# Nanobody swaps against a ribonuclease P protein

The target was the ribonuclease P protein component from Ahrensia.

Target sequence: MMRKRAEFLSARNGVRATAKALRCEAQIVGENRDHPRIGFTVTKKNGNAVKRNRIKRRMRAAIQSAKNLKMRDGNNYVFIAKPNALTVPFVTLQSDIADLIRKSHKRLDVRPAAHNAKPDV

Starting nanobody, numbered sequentially like the target: QVQLVESGGGSVQAGGSLRLSCAASGYTDDIFVMAWFRQAPGKGDERVAVINTIIGRTNYADSVKGRFTISQDNAKNTVYLQMNSLKPEDTALYYCASESFIPGGKYQTNWGQGTQVTVSS

Computed backbone of the complex, before any changes:
């Protein structure tokens, strides 16, 4: 890579999905990867640094404990905490993650033909 | 910042086995992938194994499939490379890498210094 690929989650190539305690921004990046990229965003409106780190660790653990999430190797997934993410039961985070992945894939899969005709870069 | 420290290298006869370790320390909560690379004298770098540390998915270079196994211990922030049926052509400096998600939709790569593996016939 000739320069740092700070991969930008662009709205033109991405979709958004929402669940009870989490949101997800998912994007197709390409076929040159053999693993998904997974990120977590917890903003200052979720609390102080200690609370934000705990939310992030809960989100990570929820993905790690899940099975058959069917994340795709060519995709980026950024999970974003809603304000209630600290206090919801752990099983809610687990179900939200599965729901967000399913919704994101559905939206990525029904893209208009014009998008398919112009990914020439 | 993430620091990566490899261990477990050494000398072994062809047909033998070694197990490498890569311990991550510092700010490890955003790591989503770790990998093993090797650099043999006079050759370029080769990624021999990769693991998505969140979902556990693995991939291998064709040159090591069936002989090498990457695994993780998330409680210790450590990945391992079990190397079996070693050949003289496996002789190389083995080093690990990690990739982390950072704010702004960006990604940061961190590299270890490496551990030498020497396989004699």
């Amino acid at each position: 890579m000739m320069r740092k690929r700070a991969e930008f989650l662009s709205a033109r190539n991405g979709v958004r999905a929402t669940a009870k305690a989490l949101r997800c921004e998912a994007q197709i990046v390409g076929e040159n990867r053999d693993h998904p990229r997974i990120g977590f965003t917890v903003t200052k409106k979720n609390g102080n640094a200690v609370k934000r780190n705990r939310i992030k660790r809960r989100m990570r653990a929820a993905i790690q404990s899940a099975k058959n999430l069917k994340m795709r190797d060519g995709n980026n997934y950024v999970f974003i905490a809603k304000p209630n993410a600290l206090t919801v039961p752990f099983v809610t985070l687990q179900s939200d993650i599965a729901d967000l992945i399913r919704k994101s894939h559905k939206r990525l899969d029904v893209r208009p033909a014009a998008h398919n005709a112009k990914p020439d870069v | 910042q993430v620091q990566l420290v490899e261990s477990g290298g050494g000398s072994v006869q062809a047909g033998g086995s070694l197990r490498l370790s890569c311990a991550a320390s510092g700010y490890t909560d955003d790591i989503f992938v770790m990998a093993w690379f090797r650099q043999a004298p006079g050759k370029g770098d080769e990624r021999v194994a990769v693991i998505n540390t969140i979902i556990g998915r693995t991939n291998y270079a064709d040159s090591v499939k069936g002989r090498f196994t990457i695994s993780q211990d998330n409680a210790k922030n450590t990945v391992y490379l079990q190397m079996n049926s070693l050949k003289p052509e496996d002789t190389a400096l083995y080093y690990c890498a990690s990739e982390s998600f950072i704010p702004g939709g960006k990604y940061q790569t961190n590299w270890g210094q490496g551990t030498q593996v020497t396989v004699s016939s």

All structures and changes in binding were predicted by a computational model, and none was measured.

## CDR1 and the target's basic helix

Trial 1, Asp29Gly + Phe32Ile, weakened the modelled interaction. The binder's Asp29 had rested against target Arg57 and hydrogen-bonded through its backbone to Arg60, whereas glycine kept no lasting contact. Position 32 moved from target Arg37 to Ile38, and the pose shifted. Removing an acid beside a basic helix plausibly contributed. The starting design remained the parent sequence.

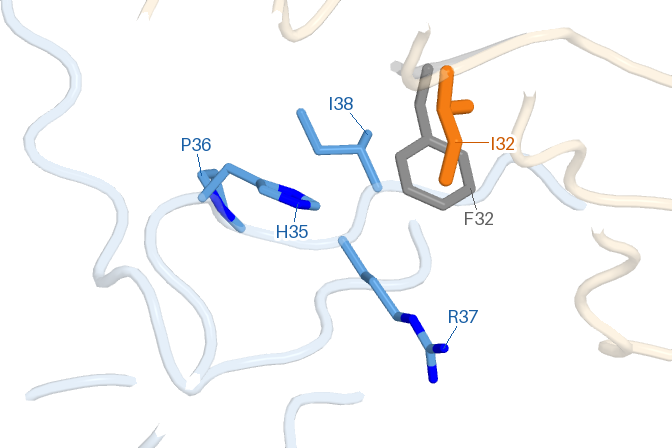
Phe32Ile near target Arg37 and Ile38, with the old side chain gray, the new one orange and target residues blue. Throughout, dashed lines are the polar contacts of just the one model drawn; the text counts only contacts that most of the models share.

Trial 2, Asp30Thr + Ile31Leu, gave a predicted loss. Leu31 preserved the backbone hydrogen bond to target Arg60, but neutral Thr30 only grazed Lys56, with which aspartate had formed a salt bridge. That missing charge pair was the likelier cause, and neither swap was kept.

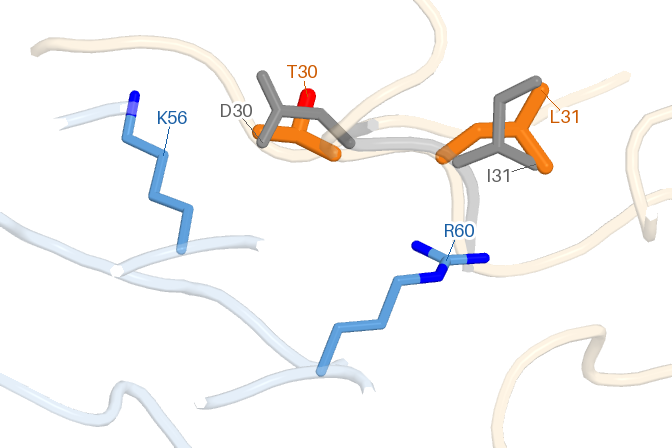
Asp30Thr + Ile31Leu beside target Lys56 and Arg60.

## The target's sheet and its neighbouring helix

In trial 3, Ile54Tyr + Tyr107Trp left the modelled interaction about level. Tyr54 kept isoleucine's contacts with target Ile38, Phe40, Arg60 and Ile63 and reached Gln64. Trp107 spread across more of the sheet but lacked tyrosine's hydrogen bond to Asn76. The pose moved and CDR1 lost its backbone bonds to Arg60, perhaps cancelling the extra packing. The parent sequence stood.

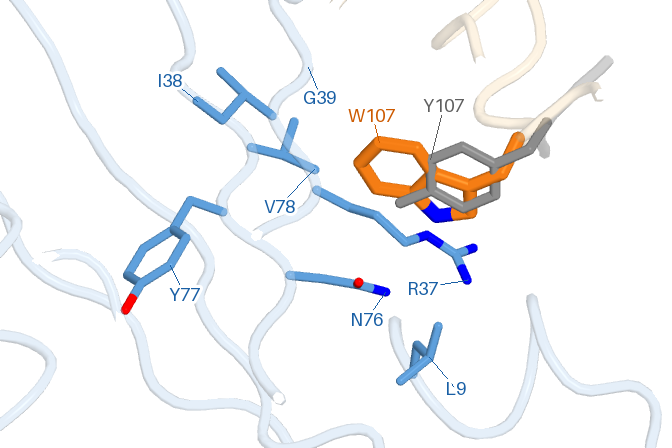
Tyr107Trp against target Arg37, Ile38, Gly39, Asn76 and Val78.

With Gly105Phe + Tyr107Phe in trial 4, the modelled interaction got stronger. Gly105 had hardly met the target, while Phe105 lay against Leu9 and Val78 and made a backbone-to-backbone hydrogen bond with Leu9. Phe107 gave up the hydrogen bond to target Asn76 but packed against it, Arg37 and Leu9. Covering hydrophobic surface probably helped, though the swaps were not separated. Both entered the parent sequence.

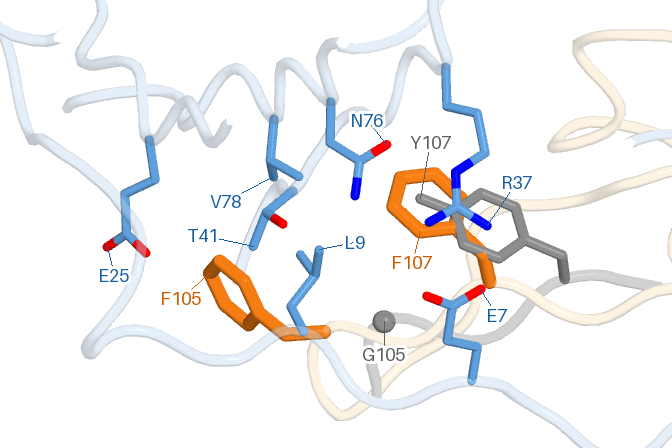
Gly105Phe + Tyr107Phe near target Leu9, Arg37, Asn76 and Val78.

Trial 5, Thr53Pro + Phe101Glu, brought a large predicted loss. No reliable pose emerged, so the new contacts could not be read. Phe101 had covered target Gly39, Phe40 and Val78, a nonpolar patch where a charge could be costly, and proline might have distorted CDR2 where Thr53 had brushed target Gln64. The pair was discarded.

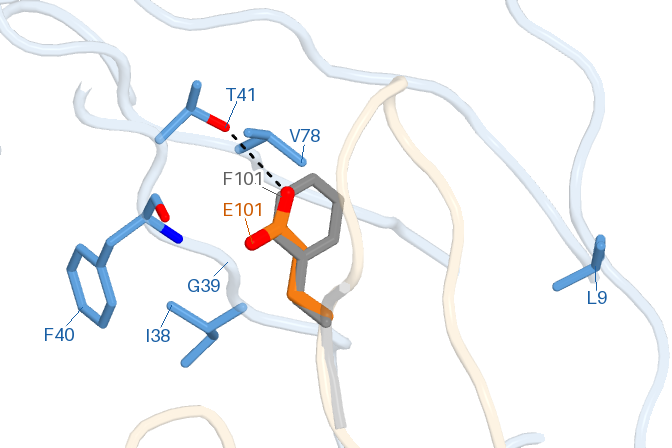
Phe101Glu with target Gly39, Phe40 and Val78.

Phe101His + Thr109Tyr, in trial 6, made little predicted difference. Histidine stayed on target Gly39 and Val78 and exchanged packing against Phe40 for a hydrogen bond to its backbone. Thr109 had been almost out of reach, whereas Tyr109 hydrogen-bonded to target Arg37 and, through its backbone, to Arg5. The contacts did not explain why these bonds brought no benefit, and neither swap was retained.

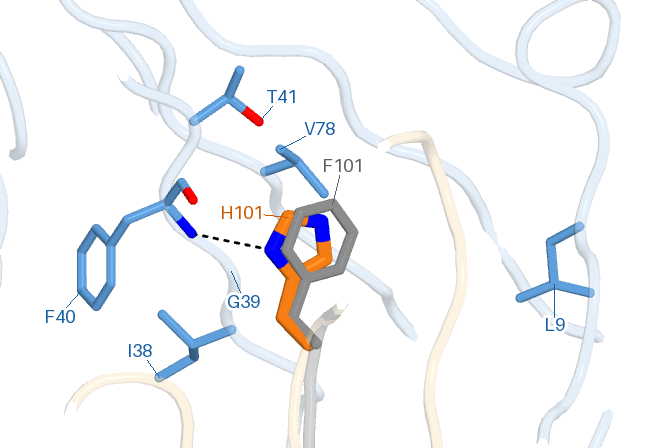
Phe101His beside target Gly39, Phe40 and Val78.

Trial 7 combined Phe32Tyr + Phe107Asn, and the modelled interaction was essentially unchanged. Tyr32 added a hydrogen bond to phenylalanine's existing partner, target Arg37, and extended over His35 and Pro36. The smaller Asn107 held Arg37 but let go of Leu9 and Asn76. The two effects may have balanced in the shifted pose, and the parent sequence stayed as it was.

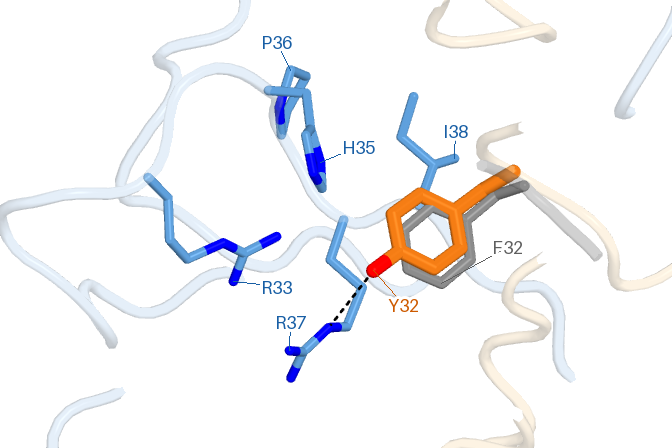
Phe32Tyr next to target His35, Pro36 and Arg37.

## CDR2 and the surface around target Pro36

Trial 8, Asn52His alone, produced a predicted gain. Histidine kept asparagine's hydrogen bond to the backbone of target Pro36 and also packed against Pro36 and Ile38. Nearby, the binder's Arg57 gained a bond to the backbone of target Asp34. The ring apparently suited a site offering both a polar partner and nonpolar surface. His52 was carried forward.

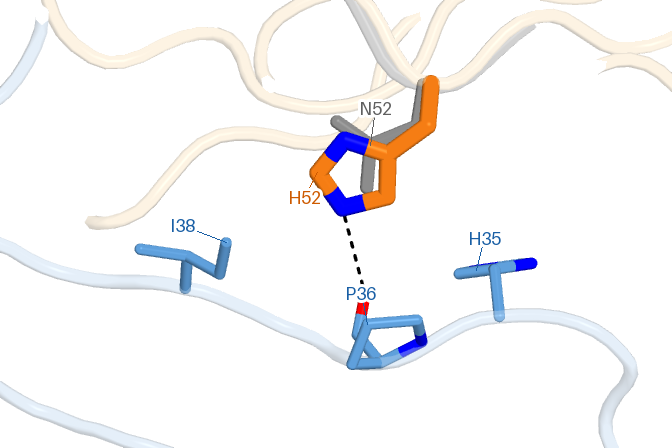
Asn52His by target His35, Pro36 and Ile38.

In trial 9, Ile55Leu + Phe101His + Phe105Met strengthened the modelled interaction. Leu55 reached target Ile38 as well as Pro36. His101 retained the packing on Gly39, Phe40 and Val78 while bonding to the Phe40 backbone. Phe105 had by then sat on target Val78 and Ile80, and flexible Met105 instead lay along Glu25, Ala26, Gln27 and Val78. The pose shifted, and no single swap could be credited. All three joined the parent sequence.

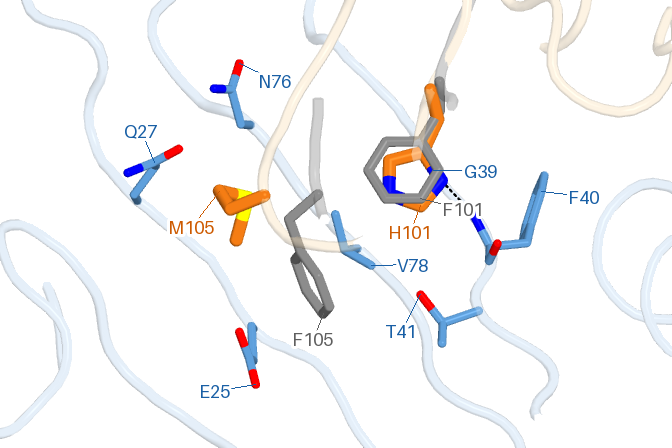
Phe101His + Phe105Met over target Glu25, Gln27, Gly39, Phe40 and Val78.

## Across the helix and the strands

Trial 10, Asp30Tyr + Phe32Leu + Met105Phe, left the modelled interaction much weaker. Tyr30 replaced the salt bridge to target Lys56 with a hydrogen bond and packing, and Leu32 held Arg37 but lost Ile38. Phe105 kept methionine's partners and added target Asn76. Since phenylalanine at 105 had been part of an earlier predicted gain, suspicion fell more on the CDR1 swaps. None was adopted.

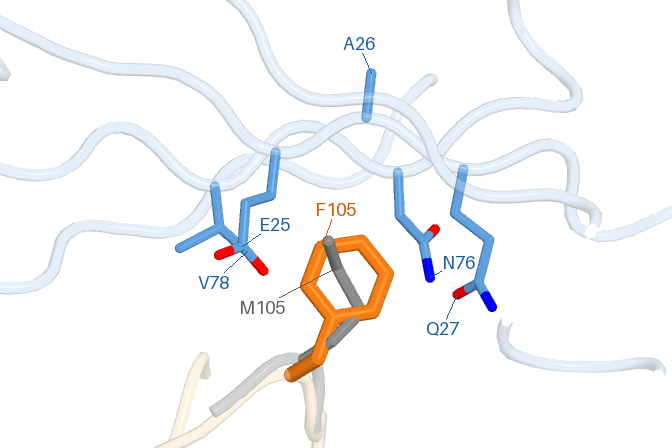
Met105Phe along target Glu25, Ala26, Gln27, Asn76 and Val78.

Asp29Glu + Leu55Tyr + Phe107Trp gave a predicted loss in trial 11. Glu29 still lay against target Lys56 and Arg57, but without aspartate's salt bridge to Arg57 or backbone bond to Arg60. Tyr55 left target Ile38 for Met71, bonding to its backbone, and Trp107 added Val78 and Ile38, including a backbone bond to the latter. The larger rings seemingly could not offset the looser hold on the helix, so the parent sequence was kept.

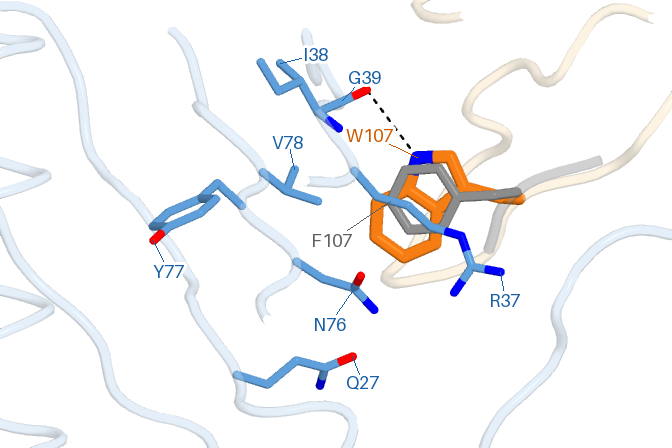
Phe107Trp near target Arg37, Ile38, Asn76 and Val78.

In trial 12, Ile31Gly + Ile54Leu made the modelled interaction weaker. Leu54 touched the same target residues as isoleucine, but Gly31 lost the backbone bond to Arg60. The pose changed, and the binder's Asp29 lost its bond to Arg60 too. Glycine may have made CDR1 too flexible to present its backbone well. Both swaps were dropped.

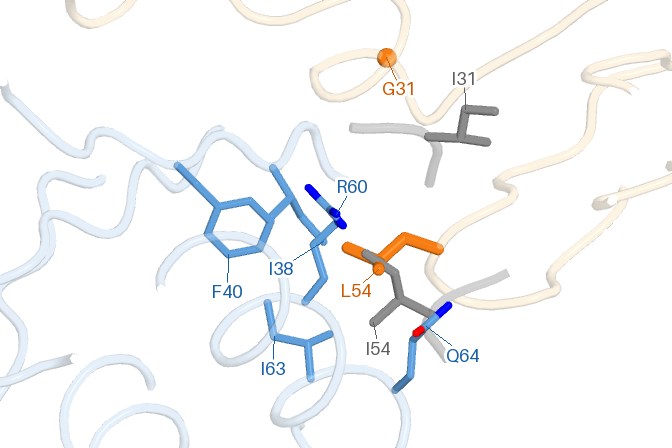
Ile31Gly + Ile54Leu near target Ile38, Phe40, Arg60 and Ile63.

## Around target His35, Arg37 and Ile38

A large predicted loss followed Phe32Val + Leu55Phe in trial 13. Phe32 had covered target Arg37 and Ile38, while the short valine scarcely reached Ile38. Phe55 kept Ile38 but moved from Pro36 toward Ile63 and Met71. The binder's His52 and Glu99 also lost touch with target His35, suggesting a poorer fit along this loop. The parent sequence was unchanged.

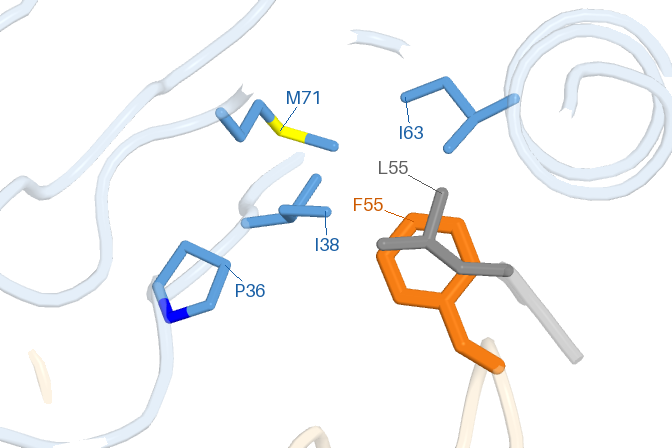
Leu55Phe among target Pro36, Ile38, Ile63 and Met71.

Trial 14, Leu55Val + Phe107Asp, sharply weakened the modelled interaction. Val55 lost leucine's packing on target Pro36 and only skimmed Ile38. Asp107 formed a salt bridge with Arg37 in place of the ring's packing on Arg37 and Asn76, and the binder's Val33, His52 and Glu99 came away from target His35. The new charge pair apparently could not repay the lost packing. Neither swap was kept.

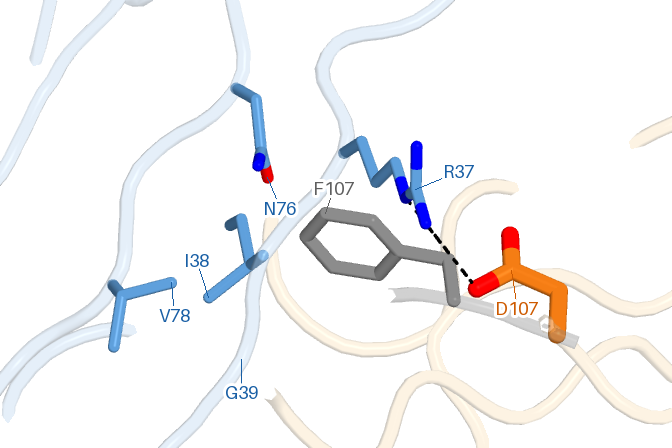
Phe107Asp facing target Arg37 and Asn76.

For Val33Ile + Thr53Asp + Met105Pro in trial 15, the result was a large predicted loss. Ile33 stayed on target His35, as valine had. Asp53 lost threonine's hydrogen bonds to Arg60 and Gln64, despite carrying a charge opposite to arginine's. Pro105 made no persistent contact where methionine had spanned the target's sheet. Either vacated site could have accounted for the result, and the swaps were set aside.

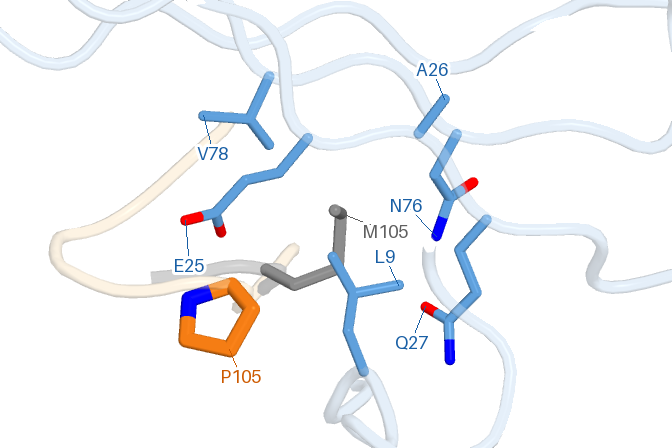
Met105Pro near target Glu25, Ala26, Gln27 and Val78.

With His52Asn + Ile54Phe + His101Phe in trial 16, the modelled interaction became far weaker. Asn52 made only glancing contact with target His35, Pro36 and Ile38, and Phe101 kept its packing but lost the bond to the Phe40 backbone. Phe54 no longer reached target Gln64, and the binder's Thr53 lost its bond to Arg60. The result agreed with trial 8 on the value of His52, although the other swaps may have contributed. None was carried forward.

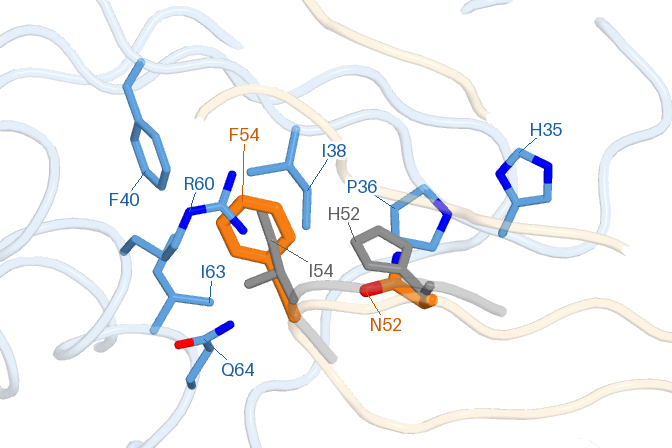
His52Asn + Ile54Phe near target His35, Pro36, Ile38, Phe40 and Arg60.

## The whole interface

The best design came from trial 9 and carried Asn52His + Ile55Leu + Phe101His + Gly105Met + Tyr107Phe. It showed a large predicted gain over the start, with a confidently modelled interface.

Final sequence: QVQLVESGGGSVQAGGSLRLSCAASGYTDDIFVMAWFRQAPGKGDERVAVIHTILGRTNYADSVKGRFTISQDNAKNTVYLQMNSLKPEDTALYYCASESHIPGMKFQTNWGQGTQVTVSS

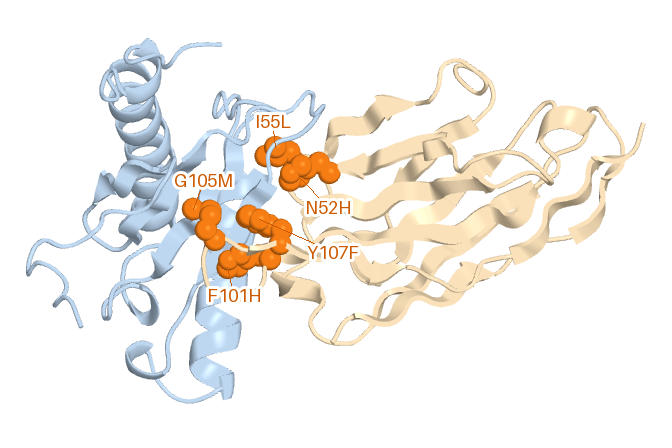
The final complex, with the target pale blue, the binder pale orange and side chains that differ from the start as orange spheres.

The predictions favored matching charges around a well-packed centre. In CDR1, that meant Asp29 and Asp30 facing target Arg57 and Lys56, the backbone at 29 and 31 bonding to Arg60, and an aromatic ring at 32 over Arg37. The binder's Arg47, Arg57 and Glu99 paired with target Asp34, Asp73 and Arg33/Arg37 respectively, though they were never varied.

In CDR2, the predictions favored histidine at 52, the only swap tested alone, for packing and hydrogen bonding at target Pro36. Beside it, Thr53 bonded to Arg60, and the medium-sized hydrophobic Ile54 and Leu55 covered the surface around Ile38. In CDR3, they favored a ring at 101 over target Gly39 and Phe40, with histidine adding a backbone bond, a sizeable nonpolar side chain at 105 on Val78, and phenylalanine at 107 against Arg37.

The swaps to avoid, with the caution that all were tested in combinations, were those that removed the CDR1 aspartates, put glycine at 31 or an aliphatic residue at 32, placed valine or an aromatic at 55, or introduced proline at 53 or 105. Basic as the target was, new acids at 53, 101 and 107 each accompanied a large predicted loss, and extra contacts from bulkier rings did not reliably strengthen the modelled interaction.